The starting design was a 92-residue minibinder that laid its second and third helices along a helical stretch of the flagellar protein FliJ from Gammaproteobacteria.

Target sequence: MEDIKEMRSLVEKAKREEVKAFNEMTSDEETAREQQMQLDTCITYREECLSGMKNAGQSGLSVVQVRECQLLVKYLDSVVETRQYKADISNDSFEKSEKAWKKKNEHYINLKEQLKQREIEERERRENQMVGGEDSTSAAAEKKKAFNK

Starting binder sequence: MDDREIDEEALEAALDEAEEEVDEPDDDPEARDLRRFFRWMIRRLRKALVLYLSMNLSSDEFVEFLEQMARLVESLRATIRRLRRALRRRRR

All structures and binding effects described here were computed, not measured.

On binder helix 2, Phe37, Trp40 and Met41 covered a target patch that included Cys49, Met53, Glu68, Cys69 and Leu72, while the binder's Arg44, Lys47, Ala48 and Leu51 gathered around target Tyr45. Met55, in the binder's connecting loop, rested on target Gln38 and Cys42. Helix 3 surrounded target Tyr75 and paired its Glu61 with the target's Arg83 and Lys86. Each trial made substitutions in the template, the best binder design up to that point.

## Trial 1

F37I shrank a ring that lay against target Gln65, Glu68 and Cys69, and L45H replaced a leucine that grazed target Tyr45 and Leu72. The variant was predicted to bind more weakly and could not be placed reliably on the target. Isoleucine may have covered too little surface, or histidine may have been too polar for its surroundings.

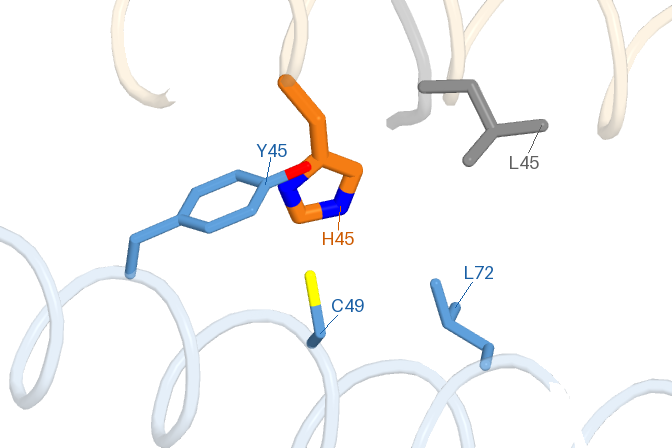
L45H overlaid on the template's pose, with the old side chain in gray, the new one in orange, and target Tyr45, Cys49 and Leu72 in blue. Here and below, any dashes link polar atoms that lie close in one sampled model; some don't hold up in repeat predictions, and the text doesn't count them.

## Trial 2

L34E, M41H and M69W changed three nonpolar binder residues: Leu34 had touched target Gln65, Met41 target Glu68 and Leu72, and Met69 target Tyr75. Together they were expected to hurt. No dependable complex emerged, but putting a charge and a polar ring at two packing positions plausibly cost hydrophobic contact.

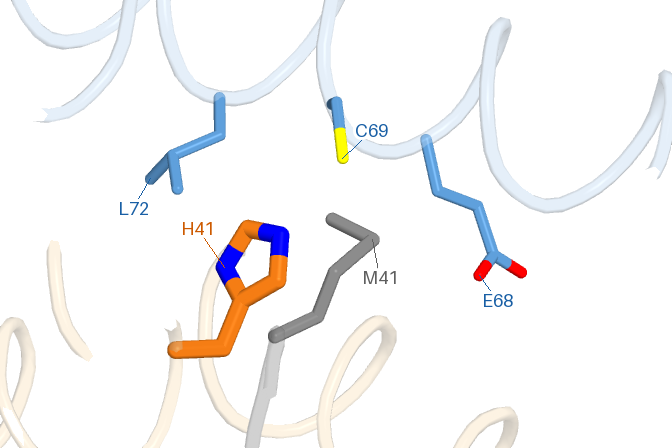
M41H with target Glu68, Cys69 and Leu72.

## Trial 3

M41W enlarged the methionine lying on target Glu68 and Leu72, while N56Y replaced a loop asparagine that brushed target Gln38. This was a poorer predicted binder, with no well-defined placement. A rigid indole may not have fitted where a flexible methionine did, although the tyrosine could also have contributed.

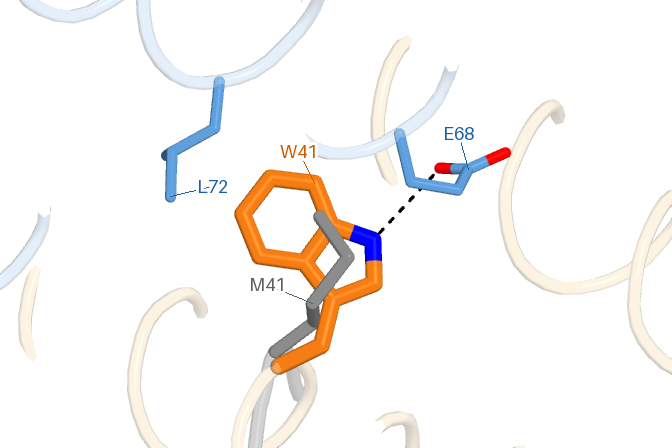
M41W with target Glu68 and Leu72.

## Trial 4

K47E reversed the charge of a lysine that leaned on target Tyr45 and formed a salt bridge with target Glu48. A48K lengthened its neighbor, which also touched that tyrosine. Predicted binding weakened, and the binder's position was uncertain. The new glutamate probably repelled target Glu48, and lysine may have been crowded in the space left by alanine.

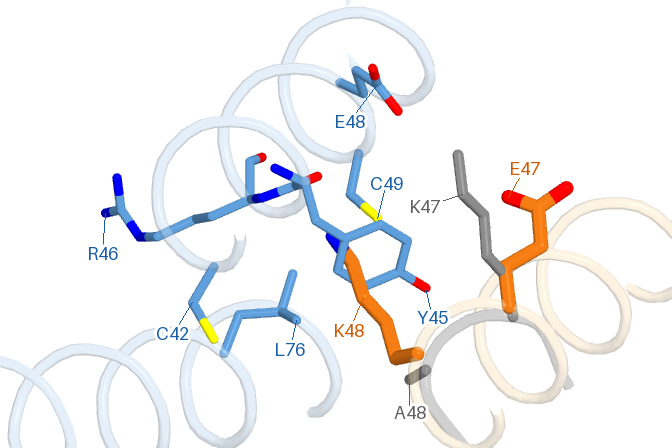
A48K and K47E overlaid on the template's pose, with target residues including Tyr45, Arg46 and Glu48.

## Trial 5

L51Y replaced a leucine against target Thr41 and Tyr45, and E61Y removed the glutamate paired with target Arg83 and Lys86. The pair was expected to hurt binding. The model settled on no clear arrangement. Tyrosine cannot form those salt bridges, which offered one explanation, and extra bulk at binder position 51 offered another.

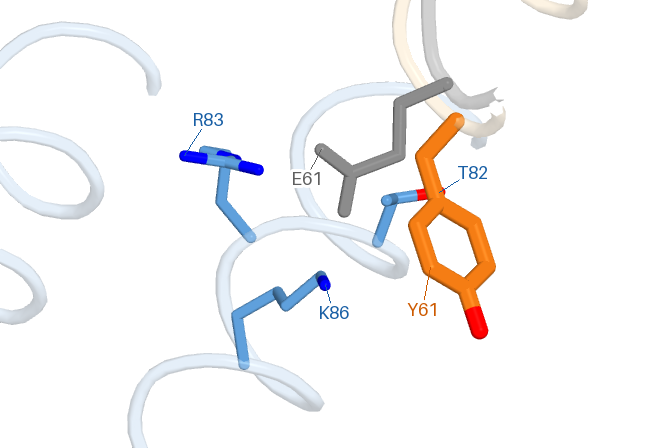
E61Y overlaid on the template's pose, beside target Thr82, Arg83 and Lys86.

## Trial 6

F37W enlarged the ring on target Gln65, Glu68 and Cys69, L51I reshaped the side chain on target Thr41 and Tyr45, and N56D added a charge where asparagine had brushed target Gln38. The variant was predicted to bind much more tightly and became the template.

Binder Trp37 kept the phenylalanine's partners and also reached target Leu61. Binder Ile51 held the same contacts as leucine, and Asp56 lightly met the target's Gln35, Gln38 and Arg83. Elsewhere, binder Ser75 gained a hydrogen bond to target Glu68, while some packing was lost, including that of binder Trp40 on target Leu72. The indole's broader nonpolar face was a plausible source of the gain, as was an acid near a target arginine, but no substitution was tested alone.

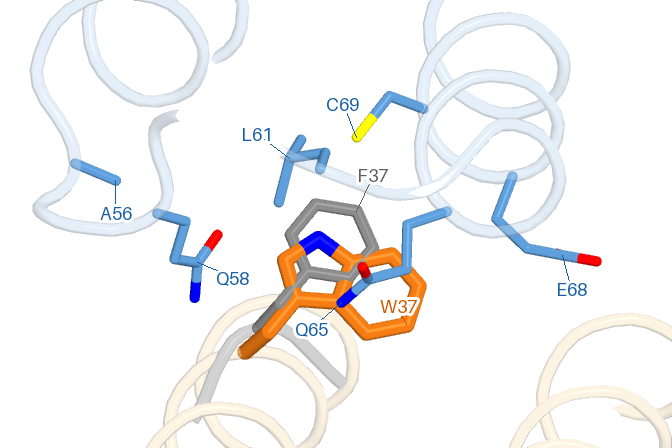
F37W with target Ala56, Gln58, Leu61, Gln65, Glu68 and Cys69.

## Trial 7

M55E put an acid in place of the methionine that now contacted target Gln38, Cys42 and Arg83. R82E reversed a charge at the fringe, near target Val64. The result was a far poorer predicted binder that lacked a reliable placement. Partly burying a carboxylate beside target Cys42 may have cost more than any attraction to target Arg83 returned.

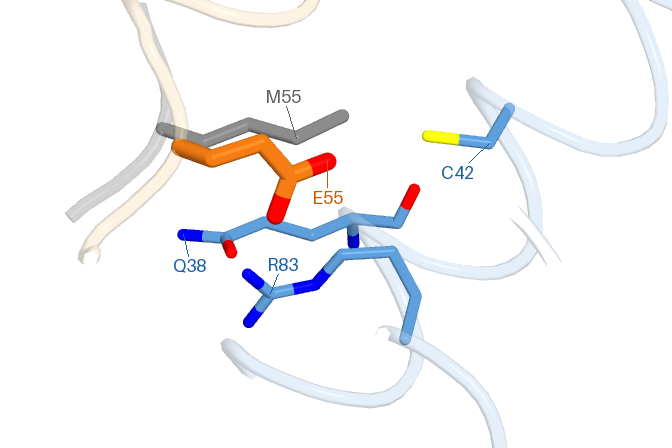
M55E overlaid on the template's pose, with target Gln38, Cys42 and Arg83.

## Trial 8

M55P exchanged the same loop methionine for proline, and L72Y replaced a binder leucine nestled among target Leu71, Leu72 and Tyr75. These were expected to hurt greatly, and the new contacts could not be determined. Proline may have distorted the loop, while tyrosine may have been too large and polar for a leucine-lined site.

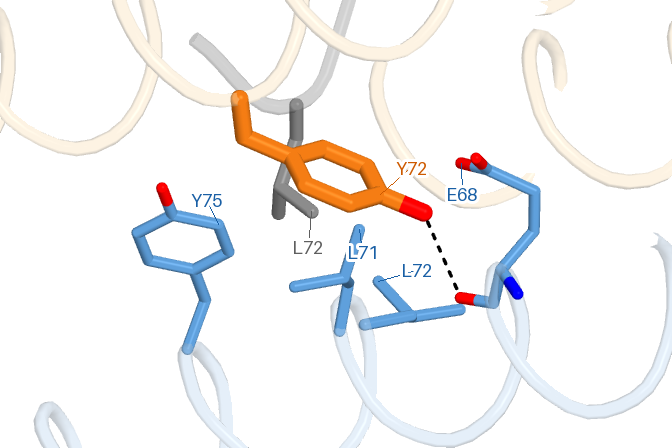
Binder substitution L72Y with target Glu68, Leu71, Leu72 and Tyr75.

## Trial 9

W40S removed an indole from target Gly52 and Met53, K47Y replaced the lysine on target Tyr45 and Glu48, and D56H altered a light contact with target Gln35, Gln38 and Arg83. Predicted binding was far weaker, with no trustworthy complex. Glycine leaves a hollow on a helix that a large ring can cover and serine probably could not. The lost salt bridge may have added to the cost.

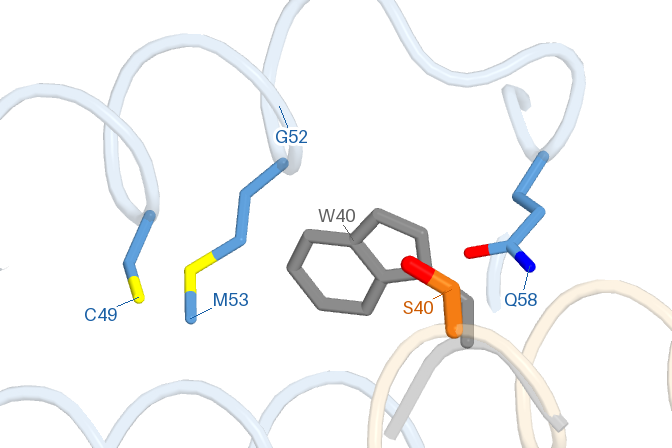
W40S overlaid on the template's pose, with target Cys49, Gly52, Met53 and Gln58.

## Trial 10

K47F and S75Y introduced rings in place of the lysine paired with target Glu48 and the serine hydrogen-bonded to target Glu68. The variant was predicted to bind much more weakly, and its placement stayed unresolved. Phenylalanine could not keep the salt bridge, and a stiff tyrosine may have fitted poorly at binder position 75.

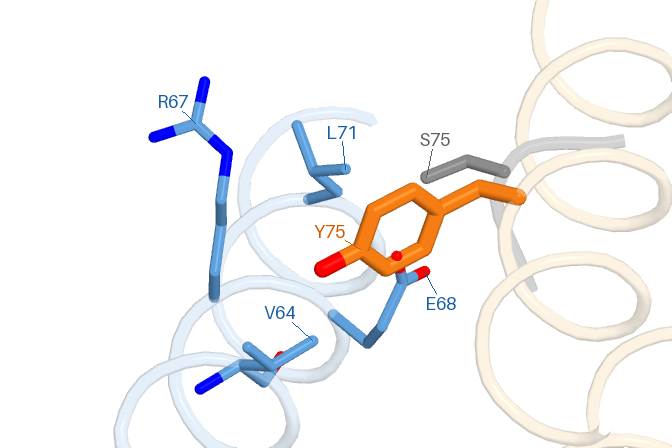
S75Y overlaid on the template's pose, with target Val64, Arg67, Glu68 and Leu71.

## Trial 11

K47H changed the lysine on target Tyr45 and Glu48, Y52N removed a ring that skimmed target Tyr75, and E61K reversed the charge paired with target Lys86. This made a much poorer predicted binder, without a credible bound structure. Both salt bridges were probably lost, and the new lysine would have faced the positive charges of target Arg83 and Lys86.

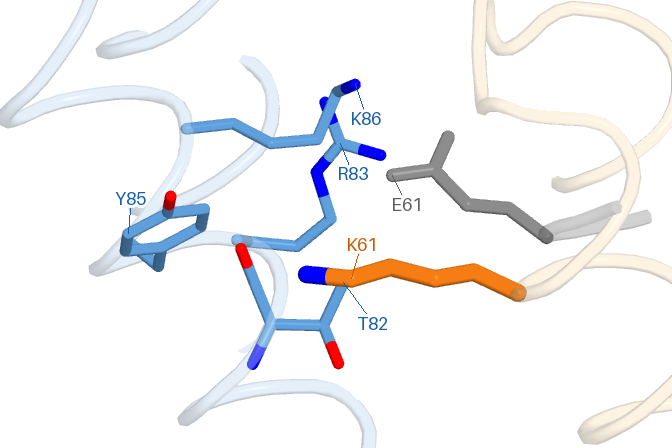
E61K overlaid on the template's pose, with target Thr82, Arg83, Tyr85 and Lys86.

## Trial 12

L34I, K47R and R82K each preserved side-chain character. Binder Leu34 and Arg82 had only grazed target Gln65 and Val64, respectively, whereas binder Lys47 had engaged target Tyr45 and Glu48. The set was expected to hurt.

Binder Arg47 still lay on target Tyr45 but made no salt bridge. Binder Ile34 remained marginal, and Lys82 settled against target Val64. Helix 3 also lost some packing on target Leu72 and Tyr75. The missing bridge suggested that geometry mattered at binder position 47 as well as charge.

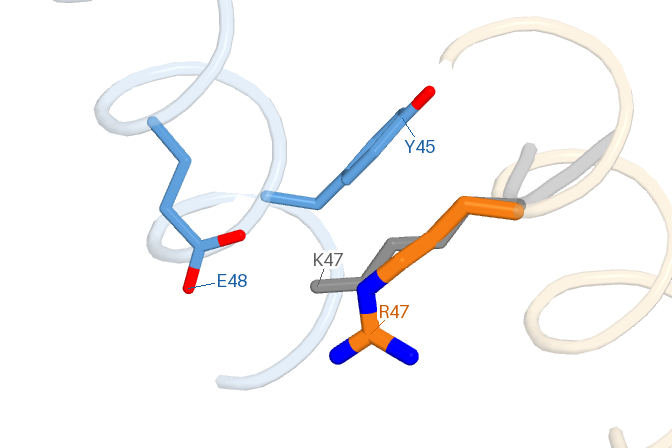
K47R with target Tyr45 and Glu48.

## Trial 13

M41V shortened the side chain on target Glu68, Cys69 and Leu72. R44K replaced an arginine that touched target Cys49 and Leu72 and shared a backbone hydrogen bond with target Tyr45, and M69Y changed a contact with target Tyr75. Binding was predicted to be far weaker, and no firm arrangement was found. Valine, shorter than methionine and less suited to helices, may have left a gap, though the other substitutions could equally have been responsible.

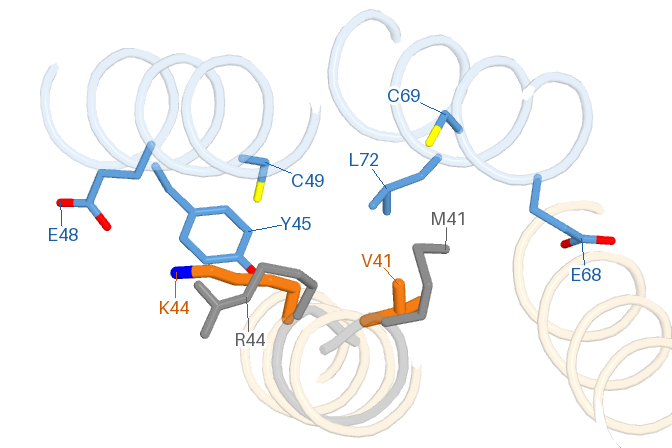
R44K and M41V with target Tyr45, Glu48, Cys49, Glu68, Cys69 and Leu72.

## Trial 14

E61D shortened the acid paired with target Lys86, and Q68K put a charge where glutamine had rested on target Tyr75. They were expected to hurt substantially, and the complex could not be modelled with confidence. Aspartate may have fallen short of its partner, or the added lysine may have been unwelcome near the target's basic patch.

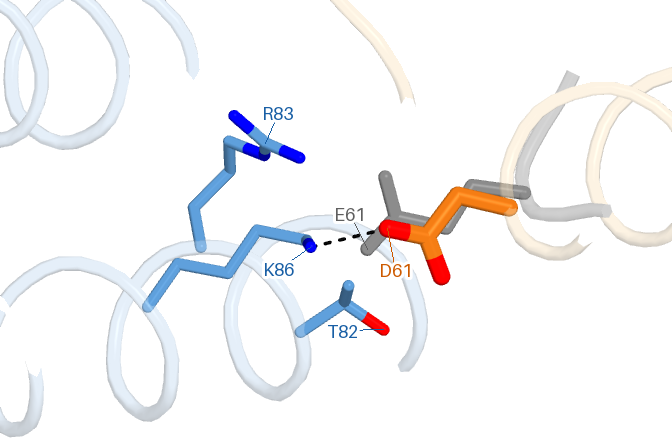
E61D with target Thr82, Arg83 and Lys86.

## Trial 15

K47A and A48P changed two residues on target Tyr45, the first also bridged to target Glu48, while L57Q replaced a loop leucine that skirted target Arg83. The variant was a far poorer predicted binder with no settled position. Proline likely disrupted binder helix 2, and alanine could not supply the salt bridge.

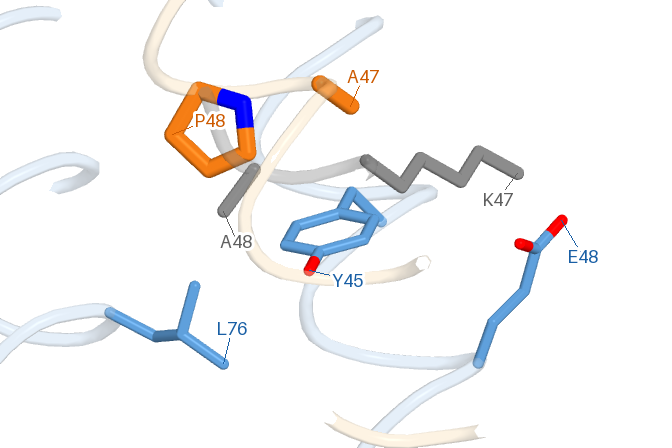
K47A and A48P with target Tyr45, Glu48 and Leu76.

## Trial 16

R44Q replaced the arginine on target Tyr45, Cys49 and Leu72, M55P the methionine on target Gln38, Cys42 and Arg83, and F65Y a phenylalanine then lying on target Val79 and Thr82. The combination was predicted to bind much more weakly.

The binder shifted. Its Gln44 kept only the backbone hydrogen bond, Pro55 made no consistent contact, and Trp37 and Met41 both left target Glu68. Binder Tyr65 hydrogen-bonded to target Tyr45 and met target Leu72 and Leu76, but these new contacts apparently did not compensate for the lost packing.

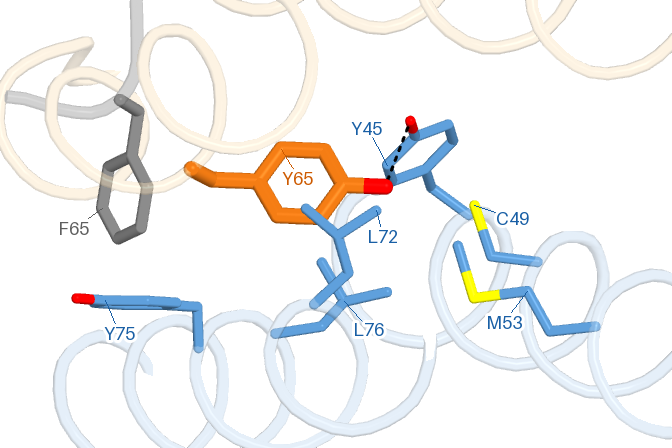
F65Y, with the old binder overlaid on the new pose, near target residues including Tyr45, Leu72, Tyr75 and Leu76.

## Trial 17

M55L changed the loop methionine on target Gln38, Cys42 and Arg83, and S75R replaced the serine hydrogen-bonded to target Glu68. The pair was expected to help, and both substitutions were carried into the template.

Binder Leu55 stayed on target Gln38 and Cys42. Binder Arg75 lay along target Glu68 and Leu71, despite the nearby positive charge of target Arg67. Binder Leu34 gained packing on target Leu61 and Gln65, while binder Trp37 traded target Gln65 and Glu68 for Gly52. Leucine probably preserved the loop's nonpolar fit, and the long, flexible arginine may have added surface, but their contributions could not be separated.

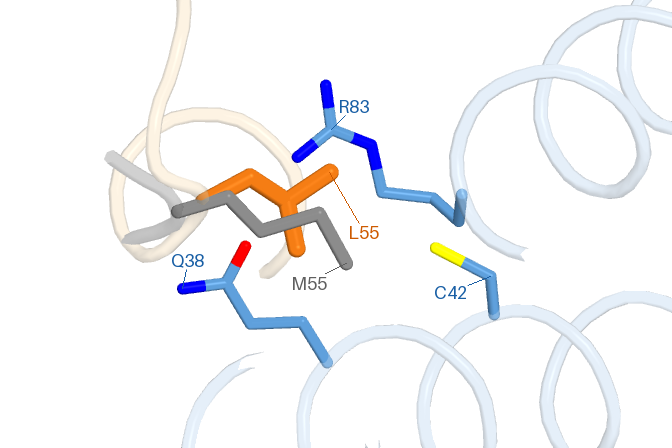
M55L with target Gln38, Cys42 and Arg83.

## Trial 18

D33R reversed the charge of a residue with no lasting target contact, and T79D replaced a threonine hydrogen-bonded to target Glu68. This was a much poorer predicted binder than the template.

Binder Arg33 only brushed target Ser59. Binder Asp79 touched target Val64 and sat close to target Glu68, and the binder's Leu34 and Trp37 both lost target Leu61. Exchanging a hydrogen bond for repulsion between two acids seemed the likeliest cause.

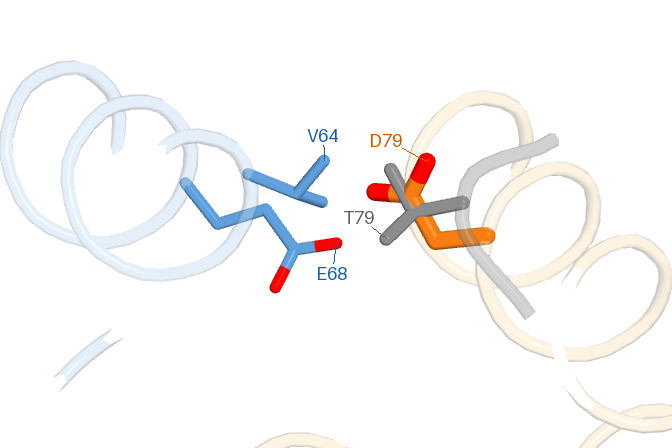
T79D with target Val64 and Glu68.

## The final design

The best design came from trial 17. It carried F37W, L51I, M55L, N56D and S75R, and was predicted to bind far more tightly than the starting design.

Final binder sequence: MDDREIDEEALEAALDEAEEEVDEPDDDPEARDLRRWFRWMIRRLRKALVIYLSLDLSSDEFVEFLEQMARLVERLRATIRRLRRALRRRRR

In its confidently modelled interface, binder Trp37 sat among target Gly52, Met53, Ala56, Leu61, Val66 and Cys69 and hydrogen-bonded to the backbone of target Gln65. Binder Asp56 made backbone hydrogen bonds with target Gln38 and Arg83.

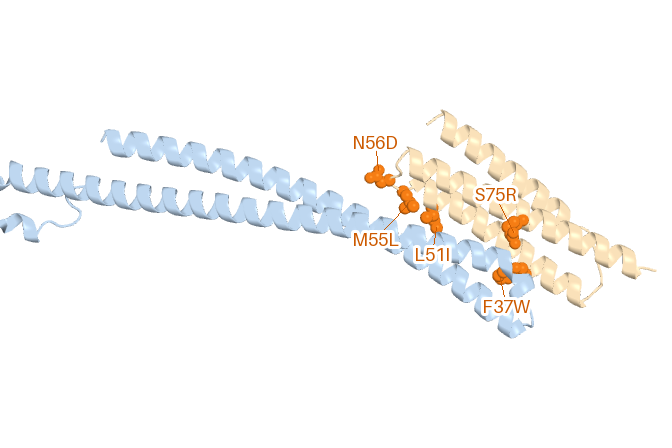
The final complex, with the target in pale blue, the binder in pale orange and the side chains that differ from the start as orange spheres.

## What the predictions favored

The predictions favored a long nonpolar face with matched charges along its edges. On the binder, that meant tryptophans at 37 and 40 around target Gly52 and Cys69, methionine at 41, a small residue at 48 against target Tyr45, and aliphatic side chains at 51, 55 and 72. Binder Phe65, Gln68 and Met69 covered target Tyr75. Among polar contacts, the favored design paired its Arg44 and Lys47 with target Glu48, its Glu61 with target Arg83 and Lys86, and its Arg75 and Thr79 with target Glu68.

Because substitutions always came in groups, the lessons for single positions remained inferences. Every variant that replaced binder Met41, Lys47 or Glu61 was a poorer predicted binder, even when charge was conserved. The predictions also argued against proline at binder positions 48 and 55, smaller side chains at 37 and 40, tyrosine at 51, 72 and 75, and acids at 47, 55 and 79.